The target is an EthD domain-containing protein from leotiomyceta.

Target sequence: MATVILQYPVGHDFDIEYYVKTHLPIADKVWGPEGLKSWEVIKLGGESPYQIYTVLKWESAAAFQKAAVSEGAKVVQDDVKNFTTAAPVLVFGEAVGAS

Starting nanobody binder, numbered sequentially: QVQLVESGGGLVQPGGSLRLSCAASGRGFSKYGMNWVRQPPGKGLEWVSGIWAGNGFTTYADSVEGRFTIIRDNDKKMVYLQMTSLKTEDTAVYYCAKGFFFGPDPGSPYEGQGTQVTVSS

Structure prediction before any mutation:
Amino acid sequence: MATVILQYPVGHDFDIEYYVKTHLPIADKVWGPEGLKSWEVIKLGGESPYQIYTVLKWESAAAFQKAAVSEGAKVVQDDVKNFTTAAPVLVFGEAVGAS
Amino acid sequence: QVQLVESGGGLVQPGGSLRLSCAASGRGFSKYGMNWVRQPPGKGLEWVSGIWAGNGFTTYADSVEGRFTIIRDNDKKMVYLQMTSLKTEDTAVYYCAKGFFFGPDPGSPYEGQGTQVTVSS
């Protein structure tokens, strides 16, 4: 199980409702068969340099990278303009504990 | 817009080695992951390897793990695939491809012509 975190910086418009209700369902439909297991969107507050974290759980890091070049990836990528001008900083991680 | 040019393919005997190169142009190379995919004769595209944009984390298809190494050089905008212990089933046209990028710069993941690798005695 691999974790991909999308960190969207502050200073850009970000349509949270569209993202959660439309964009993530598109990504889930496209990438669920390719190994996307879950998604979570976190709205950050305070003085963070980021406004939105999206936590994606993938079957594996390989599954994510393979999905990134799939035919469906263009559909997900082309939809970004509908919710933000921000370019996220992507990080890869592994969960080492949870409750 | 990113443009990708693959090179370094050729004819090699089983057990041999080759190094493929992918030259990228355009903006934002350091911000997206890069991948190698291949198309064997008469078959569809098959993902081979990927390298992450940030920390450079690498992944491989089971069929090539231990034999192939993906490398990126952000300063030169280059991606390489070092192939060793080549087998006849590695025969294919190899393409480099832009990885996942959620930014405002949409585009096709595949821009190049590919480079032919032929492994035969």

Structures and binding outcomes here are all predicted, and none is measured.

## Trial 1

Q: Binder T59 lies against target A61, A62 and Q65, hydrogen bonding to Q65. What does T59Q do?

A: The modelled interaction gets weaker. No reliable binding position emerges, perhaps because glutamine is too long for this spot against the target helix.

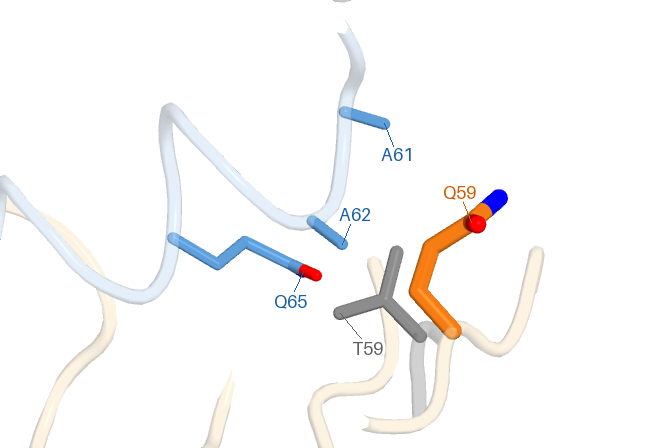
T59Q, with the old side chain gray, the new one orange and target A61, A62 and Q65 blue. Only one of the repeated predictions is pictured each time, with dashes for its possible hydrogen bonds; the text follows the consensus of the predictions, so the two can differ.

## Trial 2

Q: Binder W52 contacts target V4, F64, Q65, L90 and F92, while binder F102 meets target L6, W31 and P88. Binder G103 makes a backbone hydrogen bond to target Q77. How does W52L/F102Q/G103Y fare?

A: It ranks about the same, and the starting design stays. L52 keeps target Q65 and F92, while Q102 and Y103 find no lasting partners. Binder F101 gains target L90, which may offset some losses.

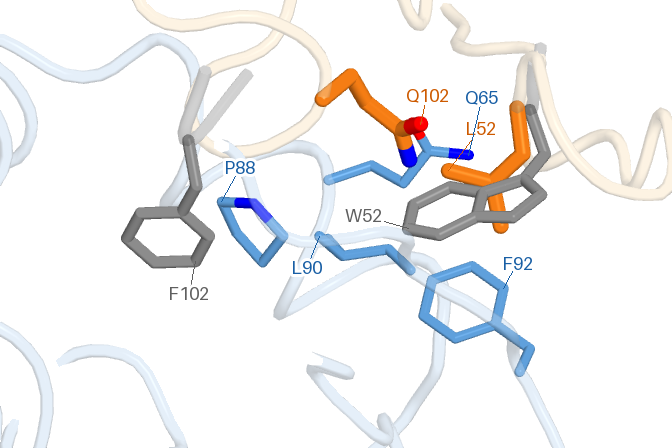
F102Q and W52L near target Q65, P88, L90 and F92, with the old binder overlaid on the new pose.

## Trial 3

Q: Binder P106 only grazes target Q77. What happens with P106G?

A: Predicted binding is essentially unchanged, and the replacement is not kept. Glycine also grazes Q77, suggesting that the proline ring contributes little here.

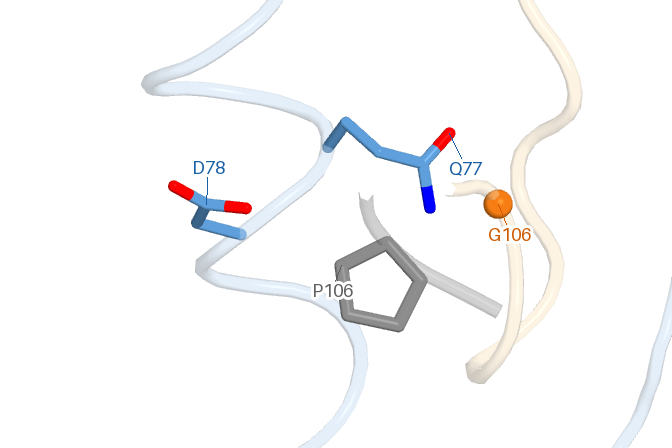
P106G beside target Q77 and D78.

## Trial 4

Q: Binder W52 spans target F64 and Q65 on a helix, L90 and F92 on a strand, and V4. What follows from W52M?

A: The variant is predicted to bind more weakly and cannot be placed with confidence. Flexible methionine may cover this largely hydrophobic patch less well in this design, though leucine is tolerated within trial 2's combination.

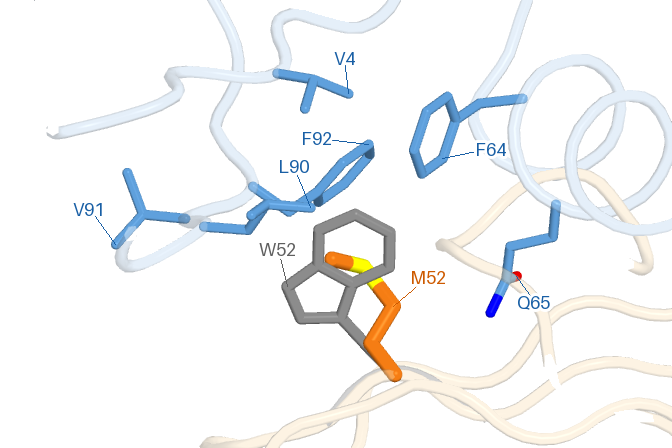
W52M overlaid on the earlier pose, near target V4, F64, Q65, L90 and F92.

## Trial 5

Q: Binder N35 touches target V69, binder T58 has no consistent partner, and binder F102 meets target L6, W31 and P88. What about N35L/T58Q/F102S?

A: It ranks lower. Its placement is uncertain, and although small, polar serine plausibly leaves a hydrophobic site unfilled, no replacement is tested alone.

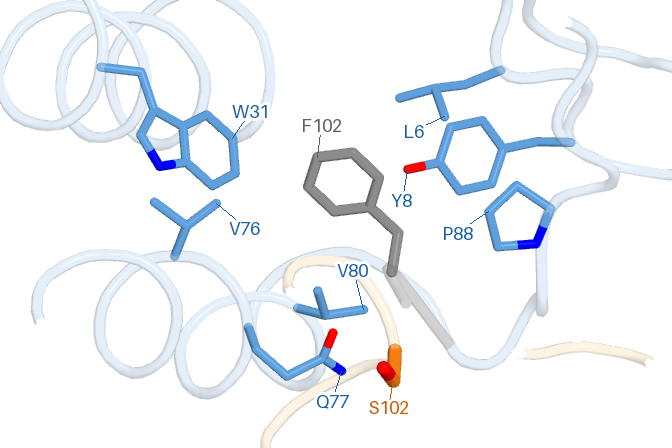
F102S overlaid on the earlier pose, near target L6, W31 and P88.

## Trial 6

Q: Binder T59 sits against target A61, A62 and Q65, and binder P104 against target loop residues T85 and A87. What does T59L/P104T do?

A: Weaker binding is predicted, with no dependable pose. Leucine cannot form threonine's side-chain hydrogen bond, but losing the rigid proline could also matter.

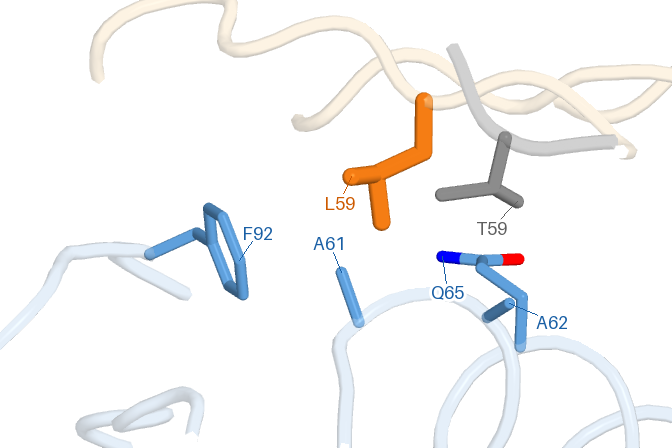
T59L near target A61, A62, Q65 and F92.

## Trial 7

Q: Binder G50 brushes target Q65, while binder W52 covers the target patch around F64 and F92. How does G50Q/W52F compare?

A: The modelled interaction weakens, and no convincing arrangement is found. Glutamine may crowd the helix, or the smaller ring may fit the patch poorly.

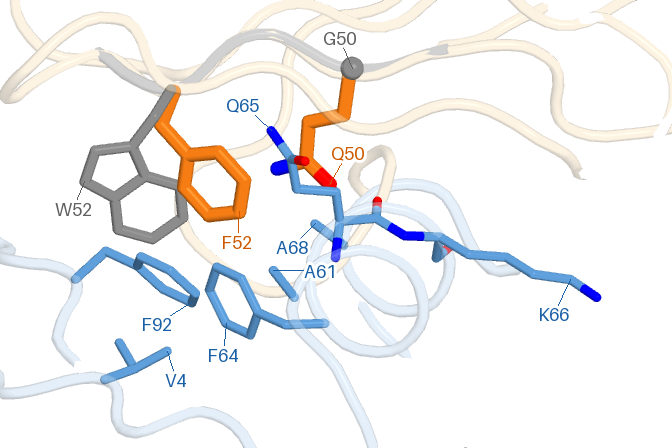
W52F and G50Q overlaid on the earlier pose, near target F64, Q65 and F92.

## Trial 8

Q: Binder F101 touches target A87 and makes a backbone hydrogen bond to target Q77. What comes of F101D?

A: It is predicted to bind more tightly and becomes the best design so far. D101 only skims target Q77, P88 and L90, while binder F100 gains target A73 and binder P104 gains target A86. Aspartate's own contacts do not explain the gain; removing the bulky ring may let the loop settle.

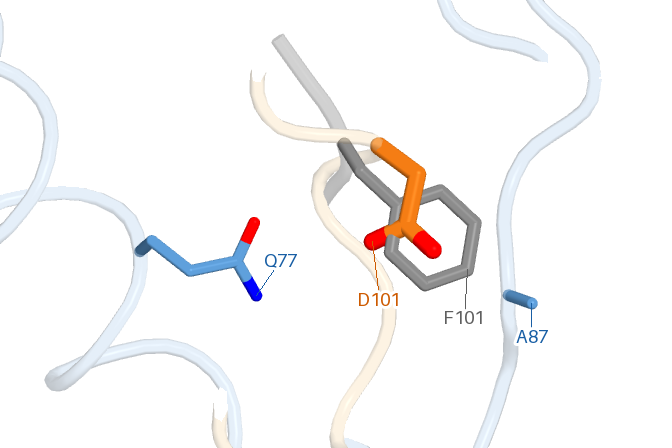
F101D beside target Q77 and A87.

## Trial 9

Q: Binder F100 now contacts target A73, K74 and Q77 and shares a backbone hydrogen bond with target A68. Binder P109 just reaches target V69. What does F100A/P109L do?

A: The design ranks higher, and both replacements carry forward. A100 keeps the backbone bond, while L109 takes over target A73 and K74. Binder D101 gains a hydrogen bond to target Q77, and binder F102 a backbone one to target Y8. The pair may be complementary, with alanine making room and leucine covering the helix.

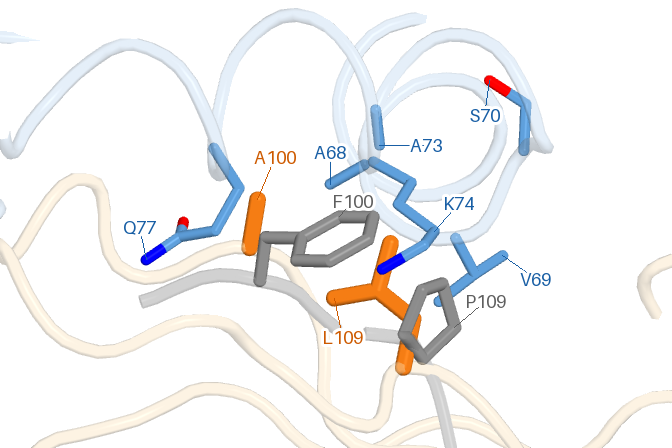
F100A and P109L near target A68, V69, A73, K74 and Q77.

## Trial 10

Q: Binder F102 now nestles among target L6, W31, F64, V76, P88 and L90, with backbone hydrogen bonds to target Y8 and Q77. Binder G103's backbone also bonds to Q77. How does F102T/G103H fare?

A: The modelled interaction gets far weaker, with no trustworthy placement. Threonine probably underfills the hydrophobic pocket, and histidine may strain the loop.

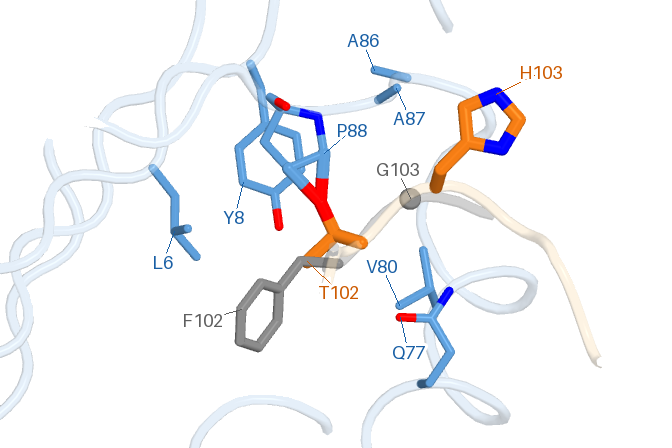
F102T and G103H near target L6, Y8, Q77 and P88.

## Trial 11

Q: Binder F102 fills that pocket, binder P104 meets target T85 and A87, and binder G107 brushes target K74, Q77 and D78. What happens with F102M/P104S/G107E?

A: It ranks far lower. M102 retains only target L6, W31 and V76, and neither S104 nor E107 holds a contact, although binder A100 gains packing against target A68. Reduced coverage of the pocket and target loop is a likely cause.

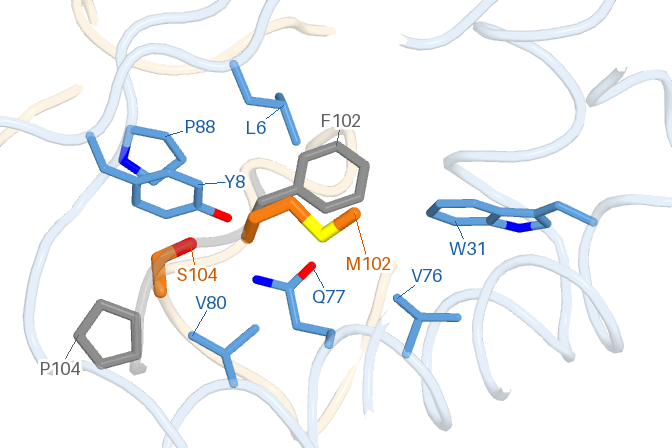
F102M and P104S near target L6, W31, V76 and P88.

## Trial 12

Q: Binder W52 contacts target V4, F64, Q65 and F92, binder G103's backbone bonds to target Q77, and binder S108 has no regular partner. What does W52M/G103D/S108N bring?

A: Tighter binding is predicted, making this the best design so far. M52 keeps those partners except V4, D103 rests against target A87, and N108 stays free. Binder A100 adds packing with target A68 and Q77, and binder P104 with target V80. Backbone hydrogen bonds from binder F102 to target Y8 and binder D105 to target Q77 disappear. Since W52M alone ranks lower in trial 4, its effect may depend on context or be outweighed here.

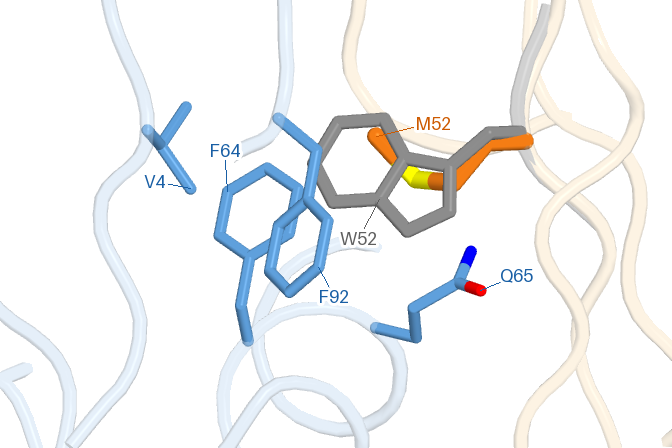
W52M near target V4, F64, Q65 and F92.

## Trial 13

Q: Binder D103 rests against target A87. What does reverting it with D103G do?

A: The design ranks lower, so D103 stays. Glycine restores its own backbone bond to target Q77 and the others lost in trial 12, but binder A100, F102 and P104 lose packing with target Q77, V76 and V80, respectively. This isolates a benefit of aspartate and suggests that snug loop packing outweighs those bonds.

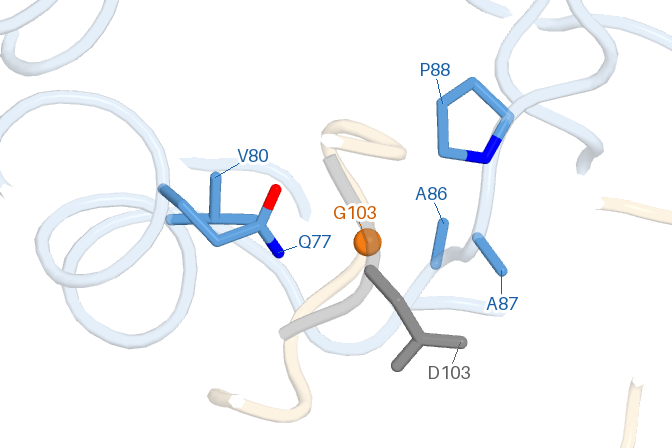
D103G near target Q77, V80 and A87.

## Trial 14

Q: Binder F57 touches target A61 and F92, binder F102 occupies the pocket, and binder P104 contacts target V80, K81, T85, A86 and A87. How does F57D/F102L/P104S compare?

A: It is predicted to bind far more weakly, and its position is unresolved. Each replacement removes nonpolar surface, so the damage may be shared.

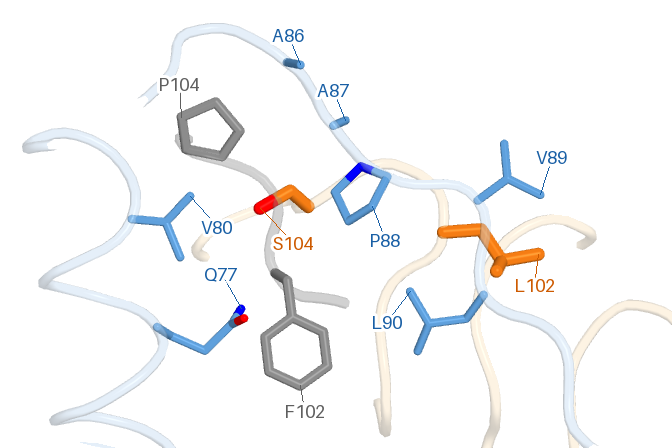
F102L and P104S overlaid on the earlier pose, near target V80, A87, P88 and L90.

## Trial 15

Q: Binder A100 sits against target A68 and Q77, binder F102 in the pocket, and binder P104 against the target loop around A87. What about A100F/F102L/P104S?

A: This ranks much lower, without a credible pose. It shares F102L/P104S with trial 14, casting suspicion on that pair, though the restored F100 might also compete with binder L109 for space.

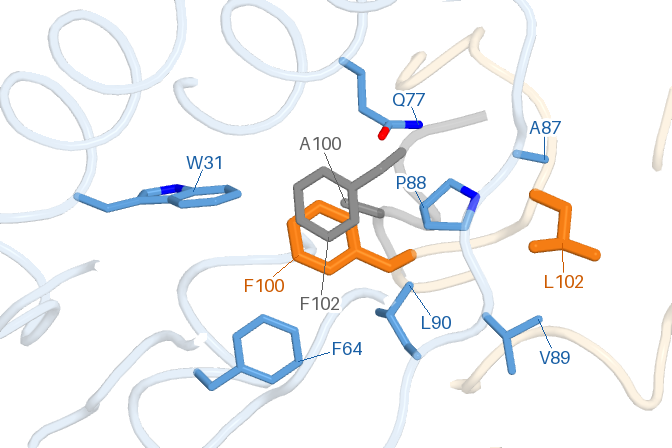
F102L and A100F overlaid on the earlier pose, near target W31, F64, Q77 and P88.

## Trial 16

Q: Binder A100 touches target A68 and Q77 and bonds backbone to backbone with A68. What does A100G do?

A: The modelled interaction becomes much weaker. G100 only brushes target A68, Q77 and L90. Binder D101 loses a hydrogen bond to target Q77, and binder F102 and L109 lose target V76 and A73, respectively, although binder D103 gains a backbone bond to Q77. Alanine's methyl group probably steadies a loop that glycine leaves too flexible.

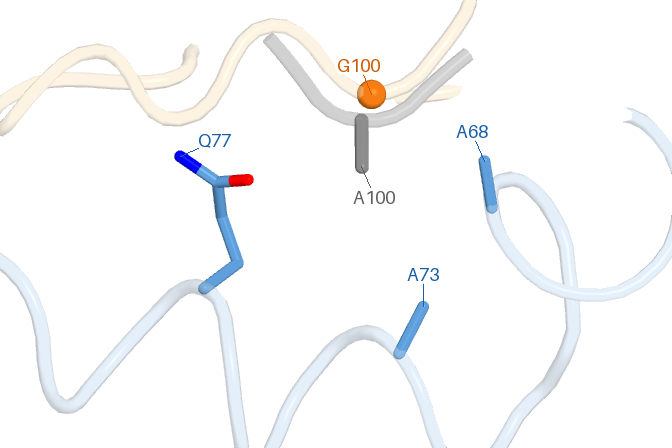
A100G near target A68, A73 and Q77.

## What the predictions favor

The overall best design comes from trial 12. It carries W52M/F100A/F101D/G103D/S108N/P109L and ranks far higher than the start, with a moderately confident predicted interface.

Final sequence: QVQLVESGGGLVQPGGSLRLSCAASGRGFSKYGMNWVRQPPGKGLEWVSGIMAGNGFTTYADSVEGRFTIIRDNDKKMVYLQMTSLKTEDTAVYYCAKGADFDPDPGNLYEGQGTQVTVSS

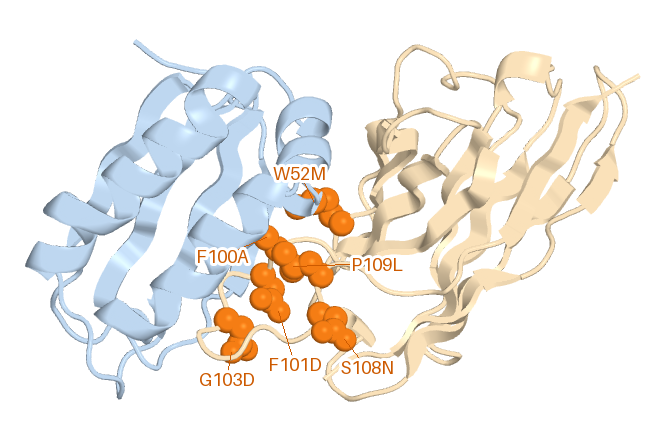
The final complex, with the target pale blue, the binder pale orange and side chains that differ from the start as orange spheres.

The predictions favor a closely fitted binder loop, with aromatic F102 in the target pocket of L6, W31, V76, P88 and L90, and nonpolar P104 against target V80, K81 and T85 to A87. Neither is replaced alone, but every combination changing either ranks lower, except trial 2 on the starting loop. Nearby, the binder does best with alanine at 100 against target A68, aspartates at 101 and 103 beside target Q77 and A87, and leucine at 109 over target A73 and K74.

Elsewhere, the favored binder has hydrophobic residues at 52 and 57 around target F92, and compact, polar T59 hydrogen bonding to target Q65. Binder N35, W47 and Y110 also meet the target between A62 and V69, but are not tested individually.

The predictions argue against glycine at binder position 100, reverting 103 to glycine, longer side chains at 59, and stripping nonpolar surface from 102 and 104 together. They also caution against trading loop packing for extra backbone hydrogen bonds.